Engineer: The target is 5-hydroxyisourate hydrolase: MGRLTTHVLDTANGCPAAGMQLRLYRHAEALELLISTETNADGRVDQLLLSDDTFVAGRYQLHFDVAAYFRARGHALAEPAFLDVVTLAFGLADEPHYHVPLLVSPWSYSTYRGS

The starting binder is a nanobody: EVQLVESGGGLVQPGGSLRLSCAASGFKFALYWMSWVRQAPGKGLEWIGRIEVQGQTDYNPSLKSLVTISRDNSKNTLYLQMNSLRAEDTATYYCARELITYVGPDYSLKSTIAYWGQGTTVTVSS

This is the structural model for those sequences.
């Protein structure tokens, strides 16, 4: 019984990143799309990415449409943008909760395993 | 091995309703997008709609008012509720597992339906 969650913070503007498109893939022989969604006003997703019967240990990737988000906010980005789609590749094992946040600006990002 | 078995078809009068079921086995049903397609006699395949992992649905616009797709992950079962049936809804109805894969390099996706059942036949006749 496990859960996967995320939270996107816009460190350039000091706010949650609302309306950022993201995709969760299961990494099997190929990247298989499980969920395509967007962040809400709090920079979170309205439904858990994985929970209970959808939680399966394995390899995954989250793809965040960072350049599109900052352009929609009016940032003038280079073409191509330095950060375009930020990809986090990670593993889910036997922990009850995996929180995979993204702290992001047009020039840098970080993630960590939160709680 | 992946198996999808449709049931619930039969003869129904115009204006009637019918609920089709699809029993899934051989894979983690809860982790897959599922679709319904149909084929009327002598015609090509017509996509009815899909249900995503989180329960969101998307429907063929021409059928949206007539159908509802749902899933029960505890029973590994996909459902198609059909209402106000018409003669043109006579068809074989197939349950399908939809696989959407990343194909890049421009972040593009490919939808593939490689697994579907044998179908269940619905006949709408007065």
């Amino acid at each position: 019984m496990g859960r996967l969650t995320t939270h996107v913070l816009d460190t350039a503007n000091g706010c949650p990143a609302a309306g950022m498109q993201l995709r969760l893939y299961r990494h099997a022989e190929a990247l298989e799309l499980l969920i395509s969604t967007e962040t809400n006003a709090d920079g979170r997703v309205d439904q858990l990415l994985l929970s209970d019967d959808t939680f399966v240990a394995g390899r995954y990737q989250l793809h965040f449409d960072v350049a599109a988000y900052f352009r929609a906010r009016g940032h003038a980005l280079a073409e191509p943008a330095f950060l375009d789609v930020v990809t986090l590749a990670f593993g889910l094992a036997d922990e009850p909760h995996y929180h995979v946040p993204l702290l992001v600006s047009p020039w840098s990002y970080s993630t960590y395993r939160g709680s | 091995e992946v198996q999808l078995v449709e049931s619930g078809g039969g003869l129904v009068q115009p204006g009637g309703s019918l609920r089709l079921s699809c029993a899934a086995s051989g894979f983690k049903f809860a982790l897959y997008w599922m679709s319904w397609v149909r084929q009327a006699p002598g015609k090509g395949l017509e996509w009815i709609g899909r249900i995503e992992v989180q329960g969101q649905t998307d429907y063929n616009p021409s059928l949206k008012s007539l159908v509802t797709i749902s899933r029960d992950n505890s029973k590994n079962t996909l459902y198609l509720q059909m209402n106000s049936l018409r003669a043109e809804d006579t068809a074989t109805y197939y349950c399908a597992r939809e696989l959407i894969t990343y194909v890049g390099p421009d972040y593009s996706l490919k939808s593939t339906i490689a697994y579907w059942g044998q179908g269940t036949t619905v006949t709408v006749s007065s």

Where do they meet?

Analyst: Mostly along the target's strands, around L31 to I35 and nearby Y25 and R26, and on loops carrying Q47, D53, T54 and V56. The binder's CDR1 lies against target D53 to V56, CDR2 reaches target Q47, and CDR3 pairs its backbone with target L31 and L33. Numbering is sequential along each chain, with no antibody scheme. All structures and outcomes here are computed, and none is confirmed by experiment.

Engineer: Does the first step, I100R with Y102L, lose or gain affinity?

Analyst: Neither, by prediction, so the starting design stays. Both positions keep their backbone hydrogen bonds, which may explain the tolerance. R100 stops packing against target L33, and L102 holds target Y25 and L31 but no longer reaches H63. Binder L109 shifts from target Y25 to L33, and binder Y107 lets go of target D84.

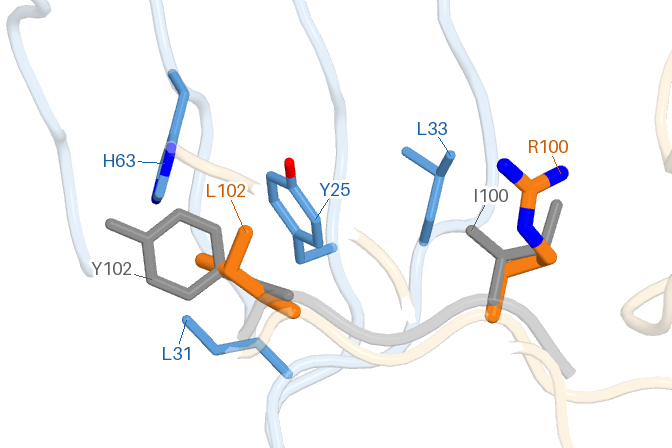
Y102L and I100R, with old side chains in gray, new ones in orange, and target Y25, L31, L33 and H63 in blue. Each close-up shows one of several predicted models, with close polar atoms joined by dashes; the text follows the consensus of the predictions, so the two can differ.

Engineer: Would Q54M with I100Y be preferred over the best design so far?

Analyst: No, the starting design is predicted to bind better. M54 still rests on target I35 and Q47, but it lacks glutamine's amide and loses the hydrogen bond to the target's L48 backbone. Y100 keeps isoleucine's contacts with target L33. The missing bond is a plausible cost, though neither swap is tested alone.

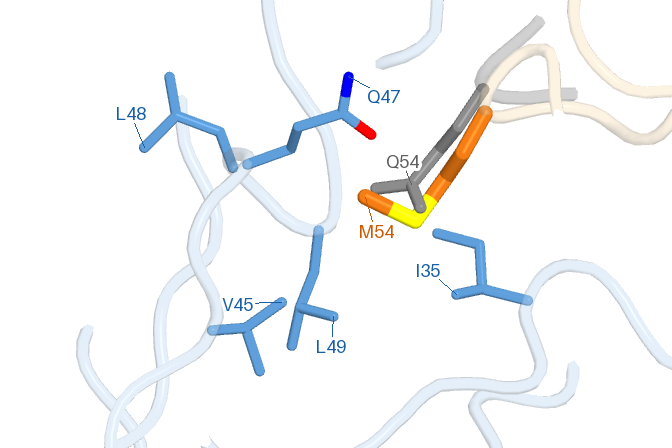
Q54M beside target I35, Q47 and L48.

Engineer: What follows from L31V, Y102W and L109F?

Analyst: Decline, in the prediction. V31 keeps target T54 and V56 and adds a backbone hydrogen bond to target R26, while F109 stays on target Y25. W102 retains target L31 but loses Y25 and H63, so the larger ring may fit poorly. New contacts from binder K28 and Y32 do not rescue the combination.

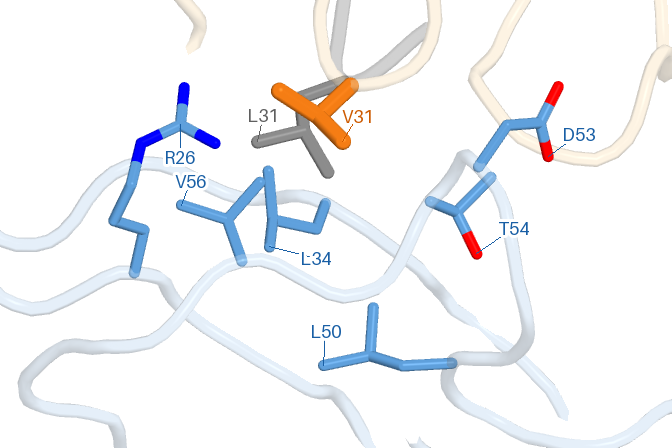
Binder L31V among target R26, L34, T54 and V56.

Engineer: How does L31V look when paired with Q54Y?

Analyst: Poor; modelled binding deteriorates. This time the shorter V31 touches target T54 but loses V56, while binder K28 gains a hydrogen bond to the target's F55 backbone. Y54 preserves glutamine's contacts, including the bond to target L48, so keeping that bond does not by itself protect a variant.

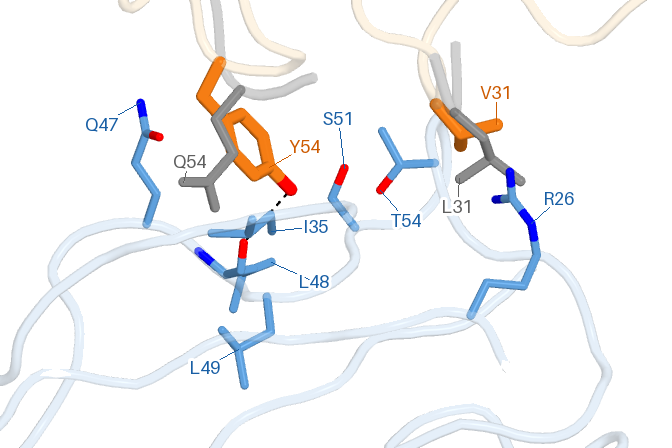
Q54Y and L31V with target R26, I35, Q47, L48 and T54.

Engineer: What affinity change is expected for A30H with Y107W?

Analyst: A large decrease. Beforehand, A30 sits against target D53, and Y107 lies on target D84 and V85, hydrogen bonding to D84. The variant cannot be placed reliably, so its contacts are unknown. Both swaps add bulk, but crowding is only a guess.

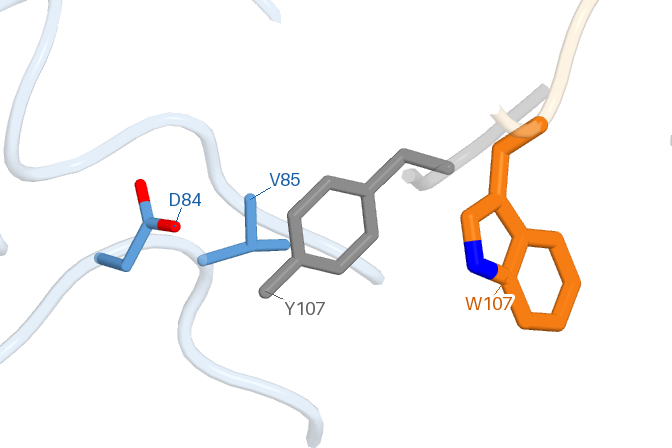
Y107W laid onto the earlier design's pose, near target D84 and V85.

Engineer: Are W33H, L99R and Y107I a help, a hindrance or neither?

Analyst: A major predicted hindrance, with no dependable binding geometry. The swaps replace W33 at target L33 and L34, L99 at target E32, and Y107 at target D84 and V85. Arginine near a glutamate might look attractive, but nothing here shows a salt bridge. Losing large aromatic surfaces may be part of the cost.

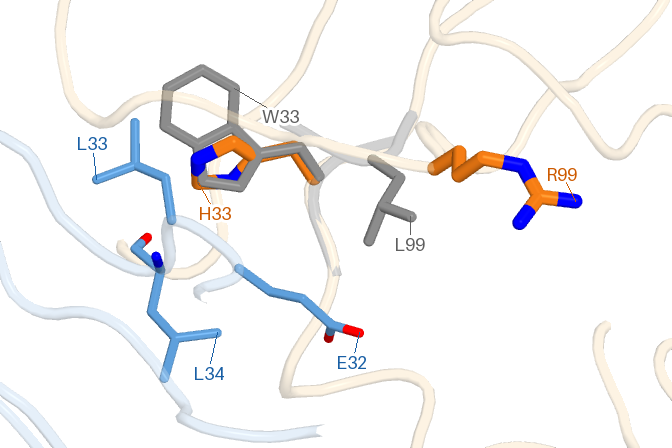
L99R and W33H overlaid on the earlier design's pose, beside target E32, L33 and L34.

Engineer: Does the step with A30P, Q56N and Y102L gain or lose affinity?

Analyst: It gains predicted affinity and becomes the best design so far, so all three swaps carry forward. P30 touches target T54 as well as D53, and proline's ring may also steady CDR1. The shorter N56 gives up the hydrogen bond to target Q47, and L102 again keeps target Y25 and L31 without H63. Binder Y107 loses target D84, and binder L109 loosens from target Y25. With so much lost, the contacts alone don't explain the gain.

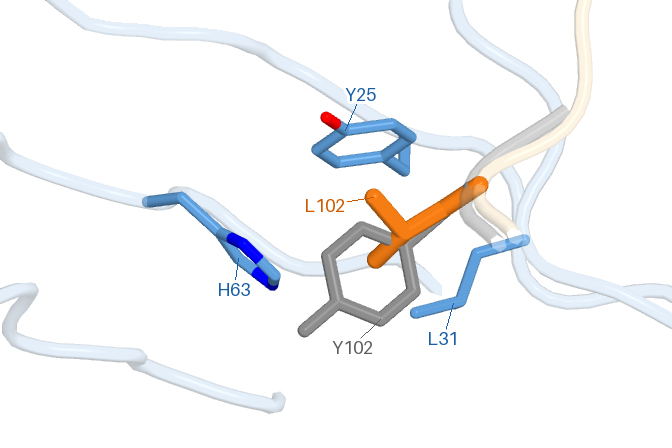
Y102L against target Y25, L31 and H63.

Engineer: Would P30R, W33M and Q54Y be preferred over that design?

Analyst: No, the best design so far is expected to bind far better. R30 trades proline's packing for a hydrogen bond to the target's D53 backbone. M33 keeps target L33 but loses its packing and hydrogen bond with target L34. Y54 moves from target Q47 and L48 toward L49, L50 and T54. Those new contacts apparently cannot replace the old arrangement.

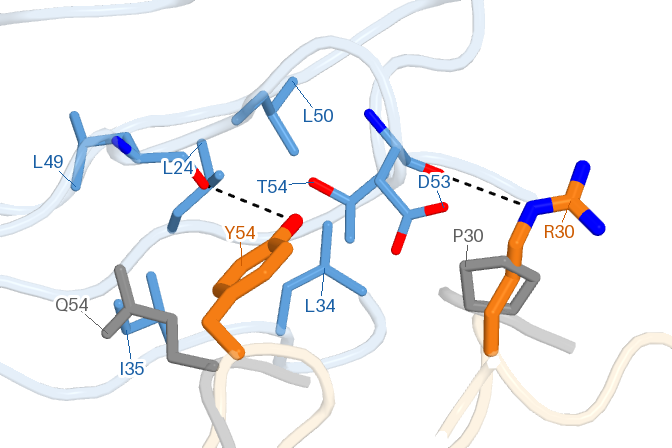
Q54Y and P30R with target I35, L49, L50, D53 and T54.

Engineer: Briefly, what is the consequence of Y32F, L102W and Y107W?

Analyst: A steep predicted decline. F32, like the tyrosine before it, only grazes target R26 and E32, and W102 keeps leucine's contacts. The visible loss is at binder position 107, where tyrosine rests on target V85 and tryptophan finds no stable partner. That makes Y107W a suspect, without clearing the others.

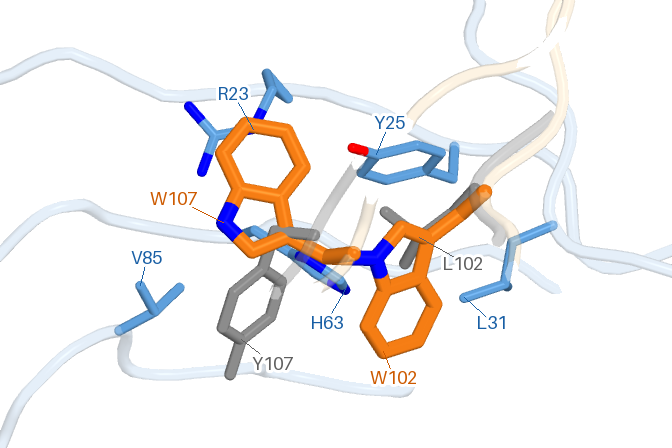
L102W and Y107W near target Y25, L31, H63 and V85.

Engineer: How do W33E and I100E look for binding?

Analyst: Very poor; computed binding falls sharply, and no trustworthy pose emerges. W33 and I100 both cover target L33, and W33 also covers target L34. Putting carboxylates against those leucines would probably cost hydration while giving little back.

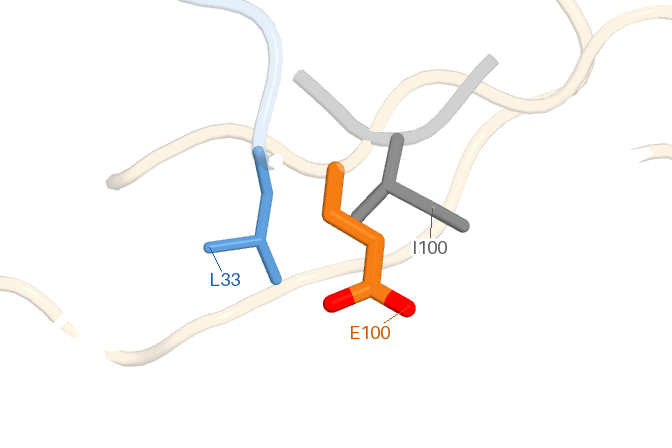
I100E next to target L33.

Engineer: What is the expected affinity change for K28T with I100V?

Analyst: None to speak of, so neither swap is kept. K28 only brushes target V56, and T28 is similarly peripheral. V100 preserves the packing and backbone hydrogen bond with target L33, suggesting that isoleucine's extra carbon adds little.

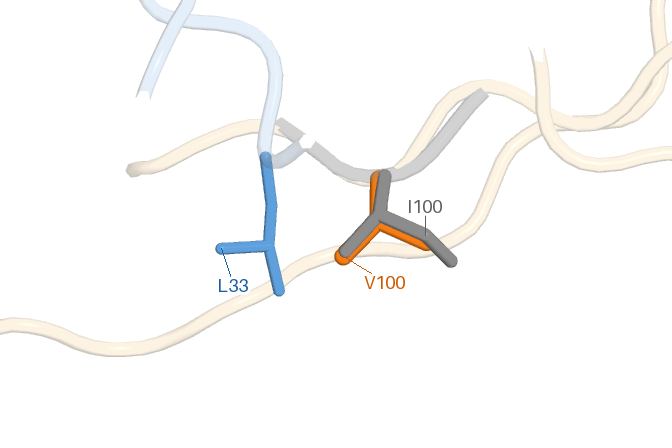
I100V next to target L33.

Engineer: What is your verdict on L31I with L102E?

Analyst: A severe hindrance in the prediction, leaving the pose too uncertain to read. Binder L31 had been against target T54 and V56, and L102 against target Y25 and L31. A charge seems ill suited to that second, largely nonpolar patch, though isoleucine's different branching could also matter.

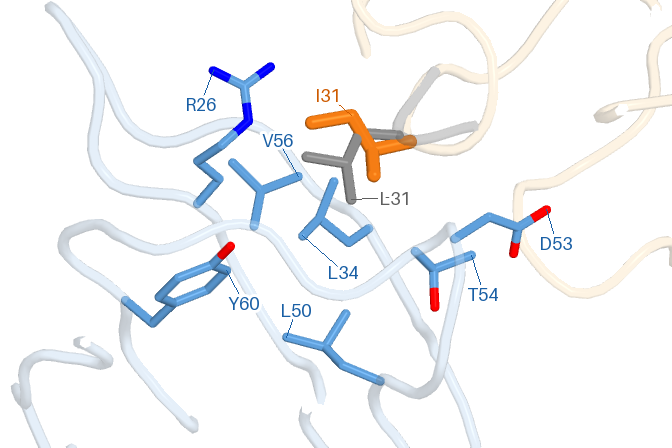
Binder L31I among target R26, L34, T54 and V56.

Engineer: Does L99V with L109H lose or gain affinity?

Analyst: It is predicted to gain, and both swaps join the best design so far. V99 keeps leucine's contact with target E32. Where L109 only skims target Y25 and L33, H109 hydrogen bonds to Y25 and packs against L33. A compact polar ring plausibly suits a tyrosine hydroxyl beside a leucine. Binder Y107 also gains packing with target R23 and H63 and a hydrogen bond to H63, so some benefit may be indirect.

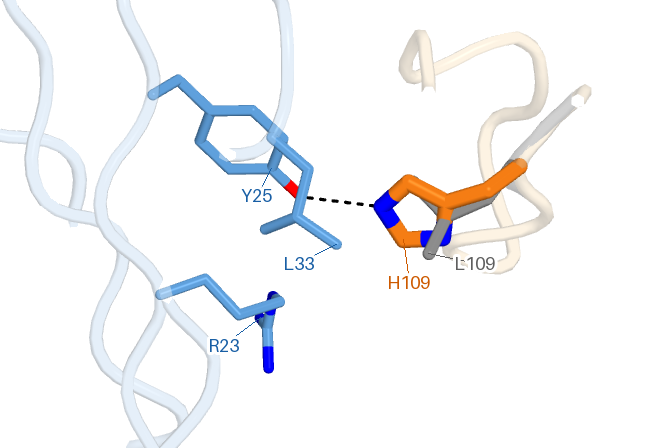
L109H with target R23, Y25 and L33.

Engineer: Would P30A with Y32R be preferred for engaging the target?

Analyst: No, modelled binding is weaker. A30 still touches target D53 but lacks proline's rigidity. Y32 lies against target R26, whereas R32 forms a salt bridge with target E32 while bringing its positive charge close to R26. Repulsion may offset that bridge, or a looser loop may be responsible. Elsewhere, binder V53 gains target I35 and binder Y107 loses target R23.

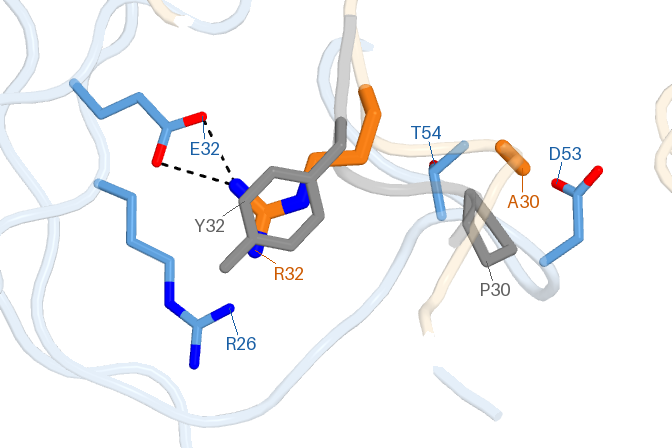
P30A and Y32R near target R26, E32, D53 and T54.

Engineer: Can you give me a verdict on P30Y, L31V and Y107A?

Analyst: Decline, as computed. Y30 contacts target V56 in place of D53. V31 gains a backbone hydrogen bond to target R26 but loses target T54. A107 is too short to reproduce tyrosine's contacts with target R23, H63 and V85. Any of these changes could contribute.

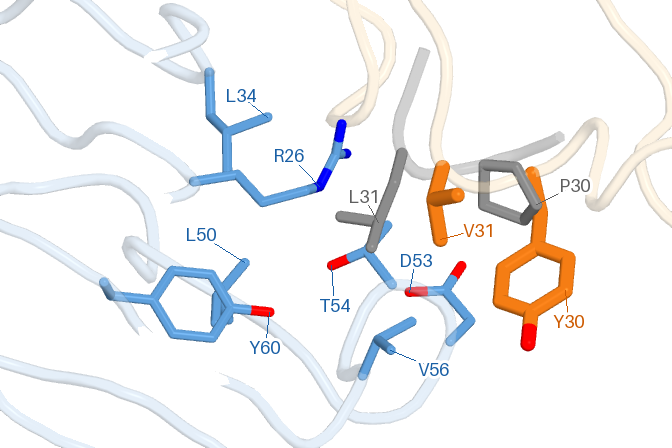
L31V and P30Y with target R26, D53, T54 and V56.

Engineer: How does W33F with I100R look?

Analyst: Promising: predicted binding improves, and both swaps are kept. F33 still covers target L33 and L34, although it cannot make tryptophan's hydrogen bond to the L34 backbone. R100 keeps the backbone pairing with target L33 and loses isoleucine's packing. These contacts don't account for the gain, but they suggest that the aromatic surface at binder position 33 matters more than its hydrogen bond.

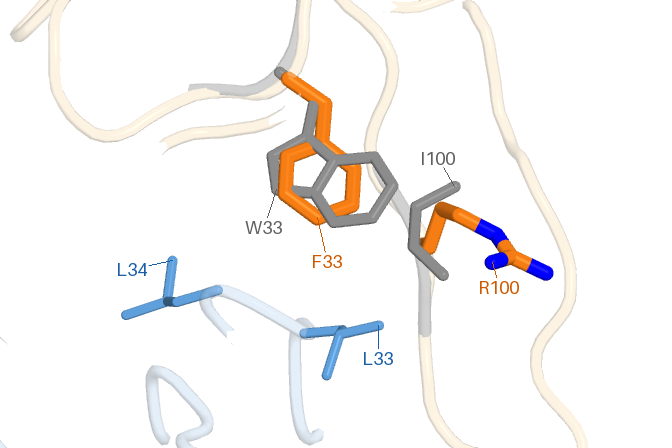
W33F and I100R beside target L33 and L34.

Engineer: Which design comes out best overall?

Analyst: The one carrying A30P, W33F, Q56N, L99V, I100R, Y102L and L109H: EVQLVESGGGLVQPGGSLRLSCAASGFKFPLYFMSWVRQAPGKGLEWIGRIEVQGNTDYNPSLKSLVTISRDNSKNTLYLQMNSLRAEDTATYYCAREVRTLVGPDYSHKSTIAYWGQGTTVTVSS

It is predicted to bind far better than the start, with a confidently modelled interface.

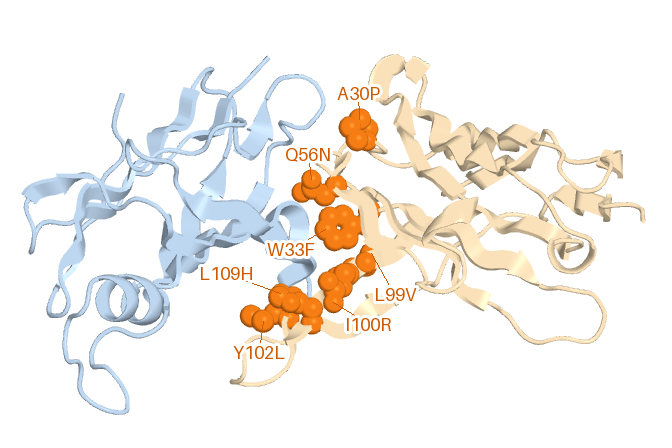
The whole final complex, with the target pale blue, the binder pale orange, and side chains that differ from the start as orange spheres.

Engineer: So what does this target want from a binder?

Analyst: Every step combines swaps, so preferences at single positions are inferences. In CDR1, the predictions favor proline at 30 against target D53, leucine at 31 against target L34, T54 and V56, tyrosine at 32 on target R26, and a hydrophobic aromatic at 33 over target L33 and L34. In CDR2, they favor glutamine at 54, bonded to the target's L48 backbone, while the hydrogen bond from binder position 56 appears dispensable.

In CDR3, they favor backbone pairing from positions 100 and 102 to target L33 and L31. Binder position 100 accepts isoleucine, valine or arginine, and 102 accepts leucine or tyrosine. Around that pairing, they favor an aliphatic residue at 99 on target E32, tyrosine at 107 on target V85, and histidine at 109 bonded to target Y25.

The predictions disfavor variants that put glutamate against the target's leucines, arginine at 32 beside target R26, or tryptophan at 102, along with those that replace binder L31, Q54 or Y107.